# Mutating a minibinder against a bacterial DNA glycosylase

The target is a putative bacterial 3-methyladenine DNA glycosylase.

Target sequence: MTAGNPLEREFYARDALDVAPQLLHKVLAVGDCAGRIVEVEAYRADDPASHSFRGRTPRNAAMFGPAGVLYVYFTYGMHHCANVVTGAAGDGQAVLLRAVVPLAGVELMRERRGRRDDRSLADGPGKLCQAFGLDRTDDGTDLCAHPTTMILDDRTPPPPDPVTTPRIGIRHATDRPWRWLAD

Starting binder: QMTESQKLDAQIFPLEKELLVLQRQLARAKREGASGKVIKAIKKAIKKVMKQLMILFKQREEAYDADLKAAQQ

Modelled complex:
Amino acid sequence: MTAGNPLEREFYARDALDVAPQLLHKVLAVGDCAGRIVEVEAYRADDPASHSFRGRTPRNAAMFGPAGVLYVYFTYGMHHCANVVTGAAGDGQAVLLRAVVPLAGVELMRERRGRRDDRSLADGPGKLCQAFGLDRTDDGTDLCAHPTTMILDDRTPPPPDPVTTPRIGIRHATDRPWRWLAD
Amino acid sequence: QMTESQKLDAQIFPLEKELLVLQRQLARAKREGASGKVIKAIKKAIKKVMKQLMILFKQREEAYDADLKAAQQ
């Protein structure tokens, strides 16, 4: 088991803009795979870039669930994106996990990615999902209750002044600085 | 009442589930040494679903852009 304490629901049950930068340096664990989170984006209900702004559908229902559940969806770019739901149930807020630095299960990640260069295993949202084996069947997973899928605090603090930029790959609300990176 | 983009999103969902079923069938067929004819048929079904998904994704984004523009007036 990867070292660290699971983040509790209270951590996630806050505004996505507060949760997102504090997820930097936390550890994503999925089965035998683990990675340090180094890039995230926030999405809120009052945000036209968010799936929640578009309105609730059966496909995006997890995004309106309790804080700490995963919302995993498939994109036309033919990859999955994994998000952590924040706020209160029904708020429709989430943090997109965009990149991790692999820490454990690296051989399995290489097999899934078909790559030998460890630096590129999980440095994008689709790459991250492929490396960790996350797909639509993980949609709705409760990070606060699942035995092997969780985010851990190993006492590595988030960066005090993370690089903050506009989000990438969106067509609306393109000027909001809701993307955070660890150095 | 659902918007047009929401209706399209609801159509996408079952096709994504079908895609996963087909991908699992392909993996099982390969693992069990199925004939090339069987593997080719599963791959053809996957391509058909992927084409449908790409069309629906594009239509959903166009519908959303139109809905958003209308709401801003």

None of these binders has been made or tested; all structures and binding effects are predictions.

## Along the binder's two helices

The first mutant, D9K/L68A, reverses a charge on helix 1 and trims a leucine on helix 2. The starting binder has no reliable placement on the target, so neither old residue has contacts we can trust. Taken together, the mutations appear to disfavor predicted binding. The mutant cannot be placed either, leaving no structural explanation, and the starting binder remains the parent sequence.

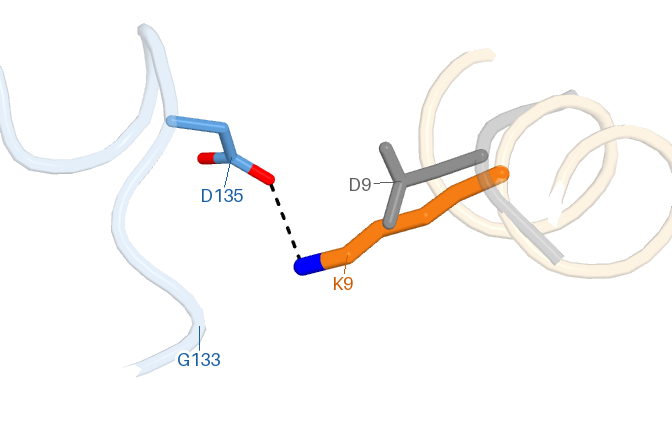
D9K near target Gly133 and Asp135, with the old binder laid onto the new pose; the old side chain is gray, the new one orange and target residues blue. Only one of the repeated predictions is pictured each time, with dashes for its possible hydrogen bonds; the text follows the consensus of the predictions, so the two can differ.

R24K exchanges one positive residue for another on helix 1, again with no trustworthy contacts beforehand. For R24K, predicted binding is far higher, and it becomes the parent sequence. The binder now adopts a defined pose, with its Lys24 in a salt bridge to target Asp135. Arginine could also pair with aspartate, so lysine may simply fit better, though that hardly explains the size of the gain.

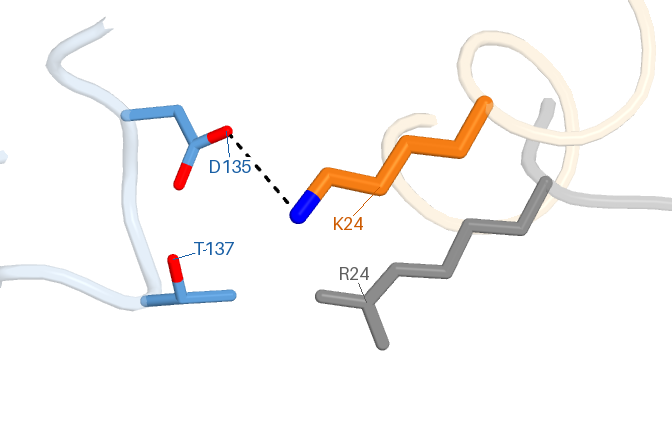
R24K beside target Asp135 and Thr137.

## Around target Pro58, Arg59 and Arg136

F13Y/D65E adds a hydroxyl to Phe13, which rests against target Pro58, Arg59 and Arg136 from helix 1. It also lengthens Asp65 on helix 2, which pairs with target Arg171 and hydrogen-bonds to His172. Our model suggests that the pair severely hinders recognition, and it is dropped. No dependable pose survives. Burying a hydroxyl may be costly, but this mutant cannot separate the two changes.

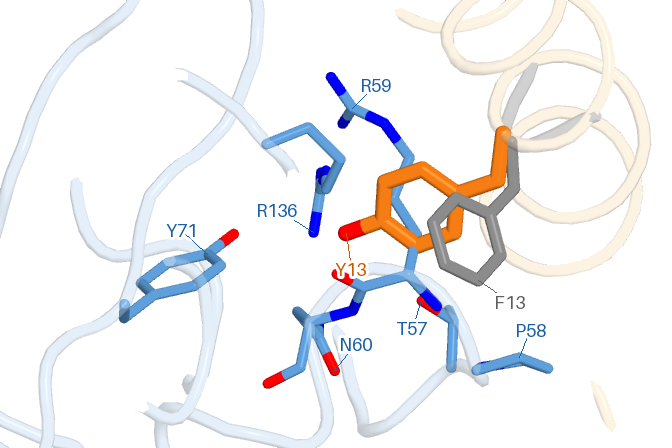
F13Y laid onto the earlier pose, among target residues including Pro58, Arg59 and Arg136.

F13E replaces that same ring, between the target's proline and two arginines, with a carboxylate. With F13E, the binder is predicted to grip far worse, so Phe13 stays. The binder again has no clear placement. An acid looks attractive beside arginines, but their stems and the proline ring probably present a surface better suited to nonpolar packing.

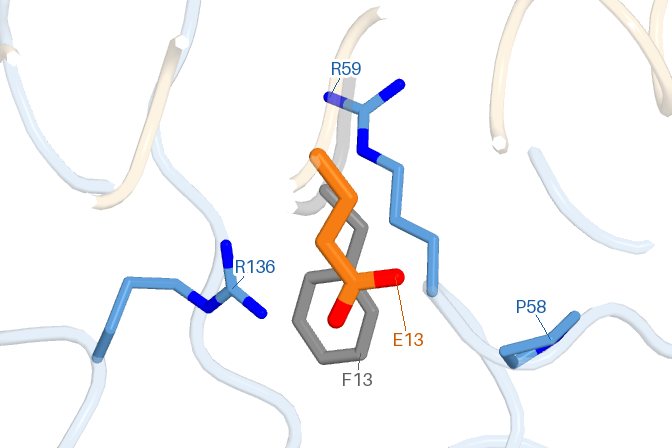
F13E with target Pro58, Arg59 and Arg136.

## The flanks and the target's Phe74 to Met78 stretch

L20Y/R60E/L68Y alters both helices. Binder Leu20 lies against target Asp135 and Arg136, binder Arg60 sits near the like charges of target Arg54 and Arg59, and binder Leu68 covers target Phe53 and His172. The mutant ends up binding worse in the model and is set aside. Tyr68 additionally reaches target Pro48, but Glu60 only grazes target Arg59, Tyr20 finds no lasting partner, and binder Gln6 leaves the target's Gly55 to Thr57 loop. The bulkier rings may shift the binder enough to outweigh any relief of repulsion.

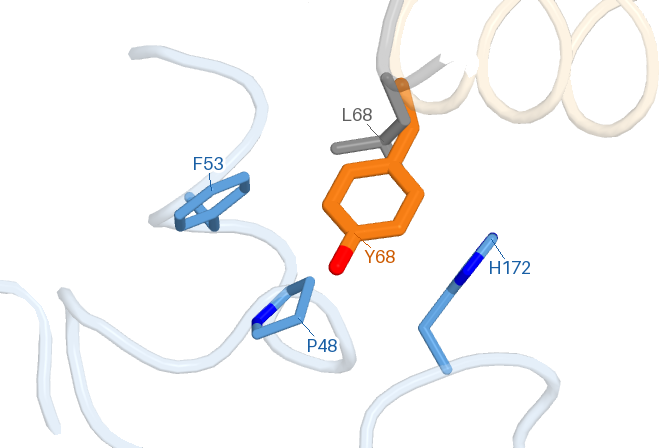
L68Y with target Pro48, Phe53 and His172.

I12V/F57D/D65A shortens Ile12, which touches target Arg59, and removes Asp65's links to target Arg171 and His172. It also puts an acid in place of Phe57, the helix 2 ring spanning target Phe74, Thr75, Tyr76 and Met78. The predicted effect is detrimental, and the parent sequence stands. Val12 and Ala65 make no persistent contact, while Asp57 keeps only target Tyr76, through packing and a hydrogen bond. Losing the ring's broad coverage is a plausible cost, although all three positions give something up.

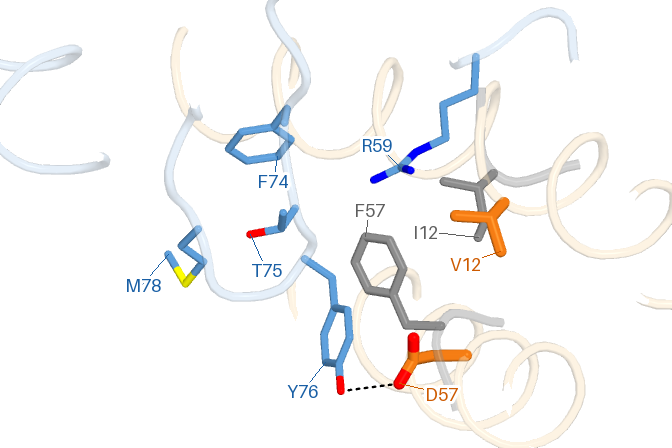
F57D and I12V with target Arg59, Phe74, Thr75, Tyr76 and Met78.

A10Y/M50Q/M54L enlarges Ala10, which just brushes target Pro58, and replaces two helix 2 methionines. Met50 contacts target Phe74 and Met78, and Met54 contacts target Tyr76 and Met78. As a set, these mutations appear to favor predicted binding, and all three enter the parent sequence. Tyr10 now lies against the proline, Leu54 keeps both partners, and Gln50 keeps target Met78. Around target Arg59, binder Glu16 gains packing, while binder Ile12 loses contact and Asp9 loses its salt bridge. Aromatic rings pack well on proline, which may explain the gain, but Tyr10 is not tested alone.

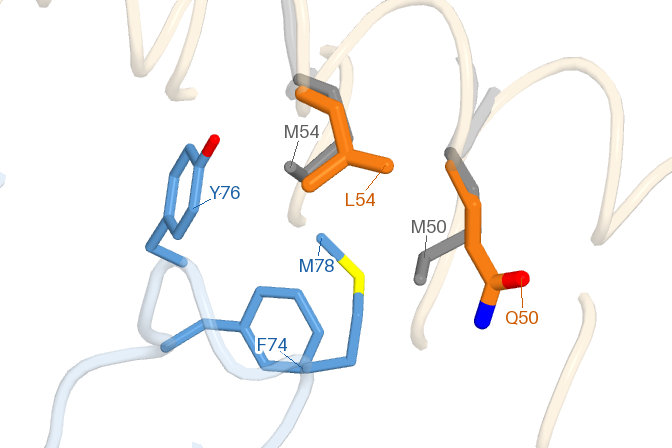
M54L and M50Q with target Phe74, Tyr76 and Met78.

## The target's arginines and Tyr76

F13Q puts a neutral amide where the binder's ring meets target Pro58, Arg59 and Arg136. For F13Q, computed binding is far lower, and Phe13 is retained. No convincing pose remains. Since glutamine fails as glutamate does, the likely problem is lost hydrophobic packing more than charge.

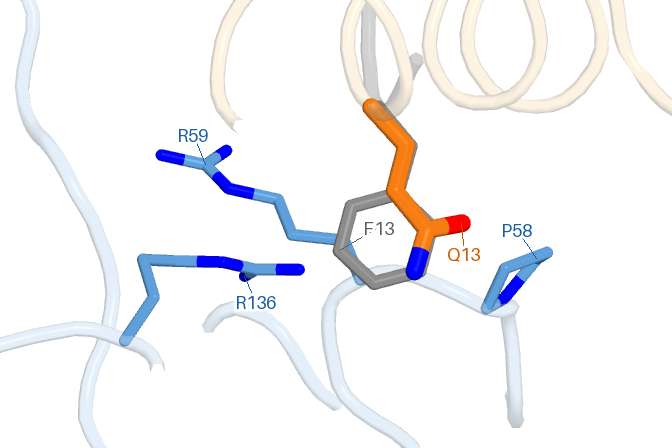
F13Q with target Pro58, Arg59 and Arg136.

R60Q/E61M removes two adjacent charges from helix 2. Arg60 is close to target Arg54 and Arg59, while Glu61 forms salt bridges with target Arg54 and Arg171. Our model suggests that the pair enhances recognition, and both are carried forward. Gln60 only skims target Arg59, and Met61 nestles against target Tyr76 and Arg171. Binder Asp9 and Ile12 also recover their contacts with target Arg59. Reduced repulsion and added nonpolar packing could each contribute, evidently enough to offset the lost salt bridges.

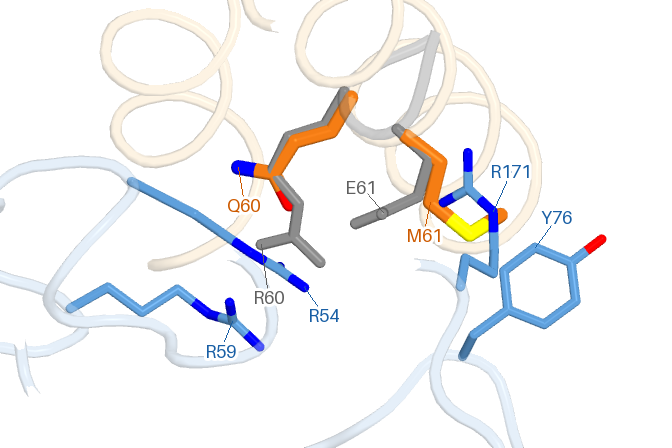
E61M and R60Q with target Arg54, Arg59, Tyr76 and Arg171.

Y10I/F57H changes two binder rings, Tyr10 on target Pro58 and Phe57 on the target's Phe74 to Met78 stretch. With these mutations, the binder is expected to grip far worse, and neither is kept. Ile10 still meets the proline, but His57 reaches only target Tyr76, and binder Glu16 loses its bonds to target Arg136 and the Phe74 backbone. I suspect the smaller, more polar histidine, since aspartate here comes with a similar loss of contacts.

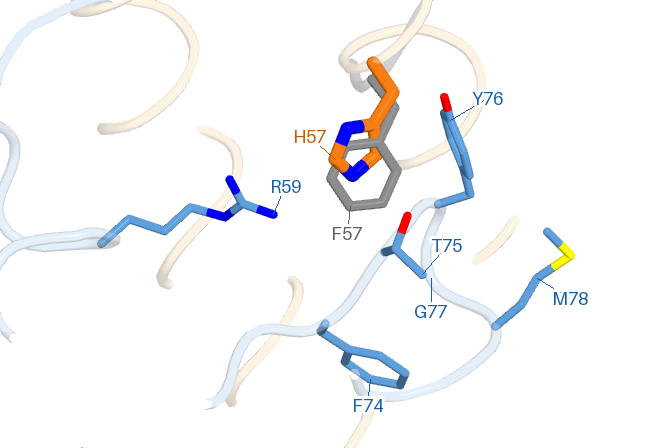
F57H with target Arg59 and Phe74 through Met78.

E16T/L20H changes successive turns of helix 1. Glu16 bridges target Arg59 and Arg136 and touches Phe74, hydrogen-bonding to its backbone, while binder Leu20 leans on target Asp135. The binder ends up binding worse in the model, so the parent sequence is unchanged. Thr16 still touches target Phe74 and hydrogen-bonds to Arg136, and binder His20 hydrogen-bonds to target Asp135. These bonds probably cannot replace the salt bridges, particularly as binder Lys17 now brings its positive charge close to target Arg136.

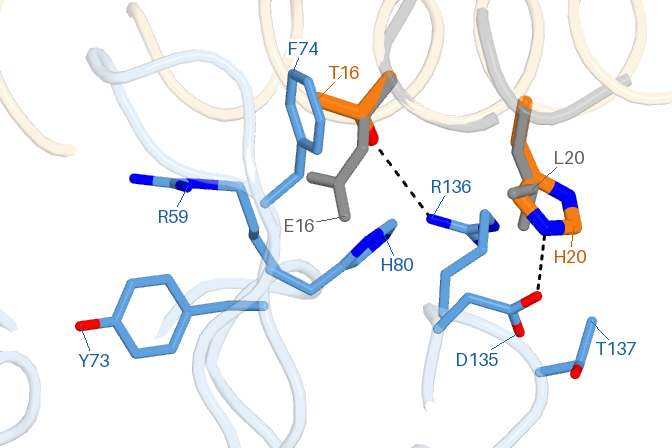
E16T and L20H among target residues including Arg59, Phe74, Asp135 and Arg136.

## Near the binder's termini

M61E/Y64E/D65E makes the end of helix 2 more acidic. Met61 contacts target Tyr76 and Arg171, and Asp65 holds target Arg171 and His172. Binder Tyr64 lies against target Phe53, Arg54 and His172 and hydrogen-bonds to the Pro48 backbone. The predicted effect is neutral, and the mutant is not adopted. Glu61 and Glu64 form salt bridges with target Arg171 and Arg54, respectively, and Glu65 keeps the bond to target His172. Binder Ser5, Gln6 and Asp9 also engage target Arg54, so new polar contacts seem to compensate for lost packing.

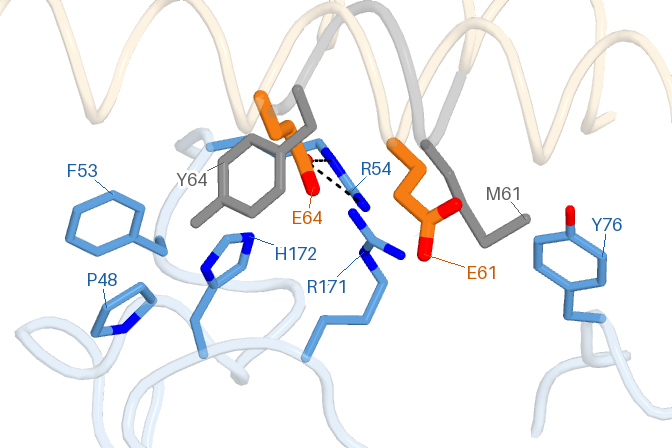
Y64E and M61E with target Pro48, Phe53, Arg54, Tyr76, Arg171 and His172.

E4R reverses a charge at the start of helix 1, where Glu4 has no regular partner on the target. Taken on its own, it appears binding-neutral in the model, and Glu4 stays. Arg4 finds no partner either, so the position probably lies outside the interface.

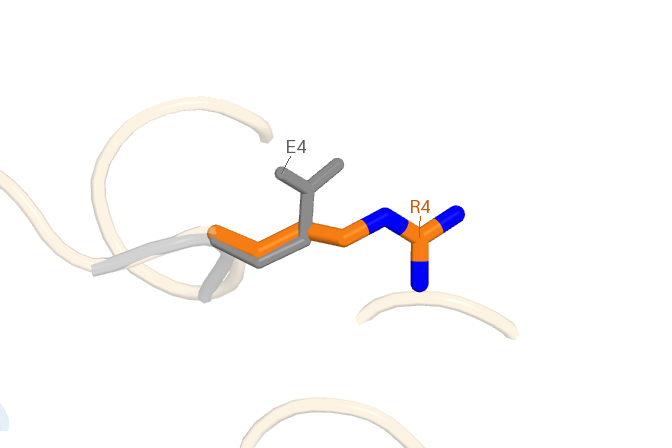
E4R, with no target residue near enough to draw.

## Across the binding face

F13L puts an aliphatic side chain in place of the ring on target Pro58, Arg59 and Arg136. For F13L, predicted binding is steady, and the parent sequence keeps Phe13. Leucine touches the same target residues. Set beside the glutamate and glutamine mutants, this suggests that the site needs hydrophobic bulk but can do without aromaticity.

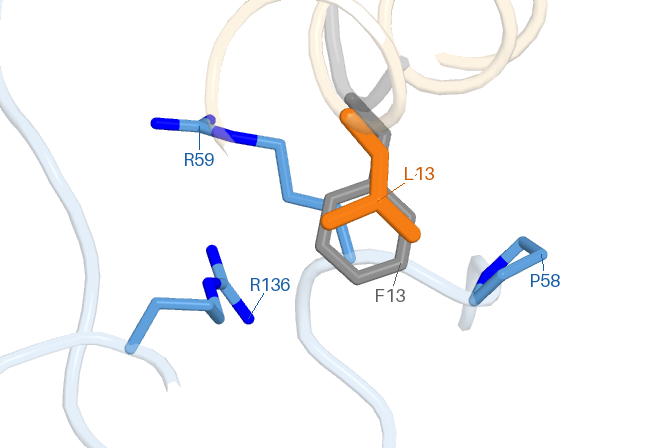
F13L with target Pro58, Arg59 and Arg136.

K58R replaces a helix 2 lysine that only grazes target Tyr76. Our model suggests that it leaves recognition essentially unaffected, and it is not kept. Arginine makes the same glancing contact, presumably too peripheral to matter.

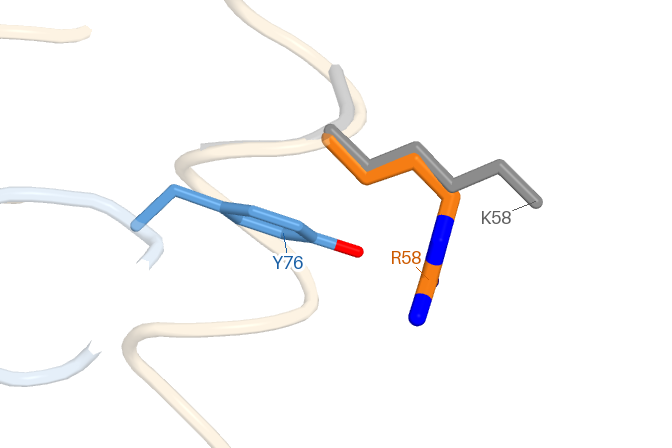
K58R beside target Tyr76.

Q6V/L54K/F57N changes Gln6, which fits against target Gly55 and Thr57 and hydrogen-bonds to the Arg56 backbone. It also makes polar two binder positions, Leu54 and Phe57, that share target Tyr76 and Met78. The binder is predicted to grip worse, and the mutant is discarded. Val6 moves to target Arg54, Lys54 has no stable contact, and Asn57 retains only target Tyr76. Binder Glu16 again loses its bonds to target Phe74 and Arg136, hinting that the Phe57 ring helps seat both helices.

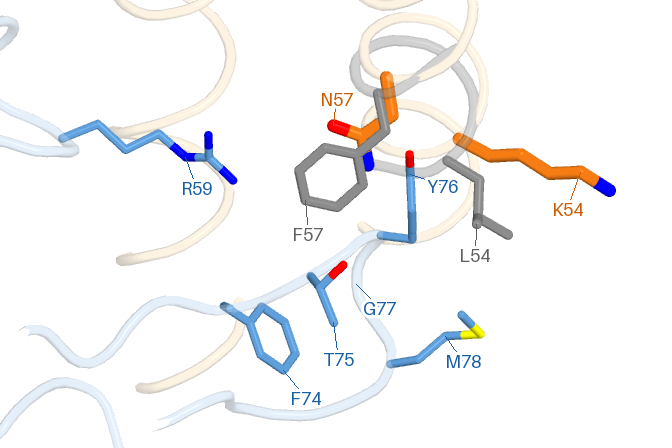
F57N and L54K with target Arg59 and Phe74 through Met78.

D9N/Q50Y neutralizes Asp9, which hydrogen-bonds to target Thr57 and pairs with Arg59, and enlarges binder Gln50, which touches target Met78. The computed effect is strongly detrimental, and the parent sequence stands. There is no reliable pose to inspect, so lost charge pairing and crowding by the tyrosine both remain guesses.

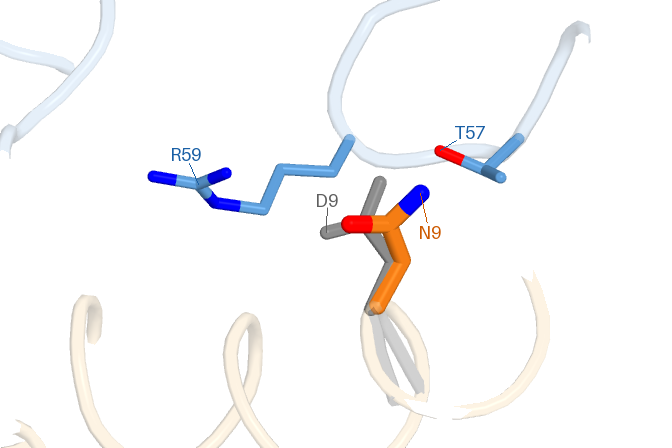
D9N laid onto the earlier pose, with target Thr57 and Arg59.

## The whole interface

The best design carries A10Y/R24K/M50Q/M54L/R60Q/E61M. It has a confidently modelled interface and is predicted to bind far better than the starting binder.

Final binder: QMTESQKLDYQIFPLEKELLVLQKQLARAKREGASGKVIKAIKKAIKKVQKQLLILFKQQMEAYDADLKAAQQ

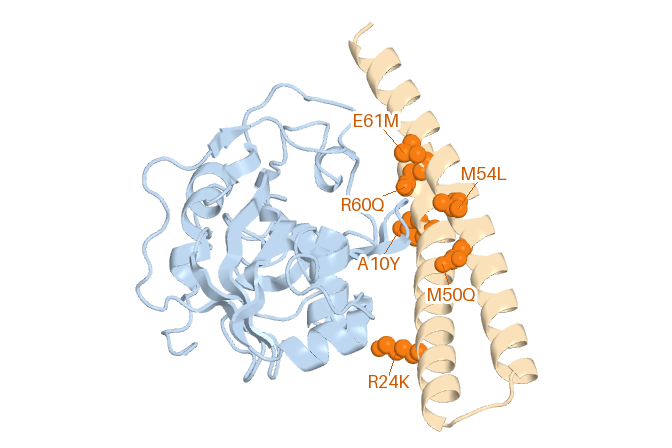
The final complex, with the target pale blue, the binder pale orange and side chains that differ from the start as orange spheres.

The predictions favor a binder that combines hydrophobic packing with well-placed charges. The clearest evidence, from single mutations, is for lysine at position 24, facing target Asp135, and phenylalanine or leucine at 13, against target Pro58, Arg59 and Arg136. Combined mutations suggest keeping binder Phe57 and Leu54 over the target's Phe74 to Met78 stretch, and acids at binder positions 9 and 16 for target Arg59 and Arg136.

Binder Tyr10, Gln50, Gln60 and Met61 belong to favorable sets, though their individual contributions are unresolved. Positions 61, 64 and 65 accept glutamates when changed together, and 4 and 58 tolerate arginine. The predictions argue against polar replacements at 13 and probably 57, and more tentatively against a positive charge at 60 beside the target's arginines.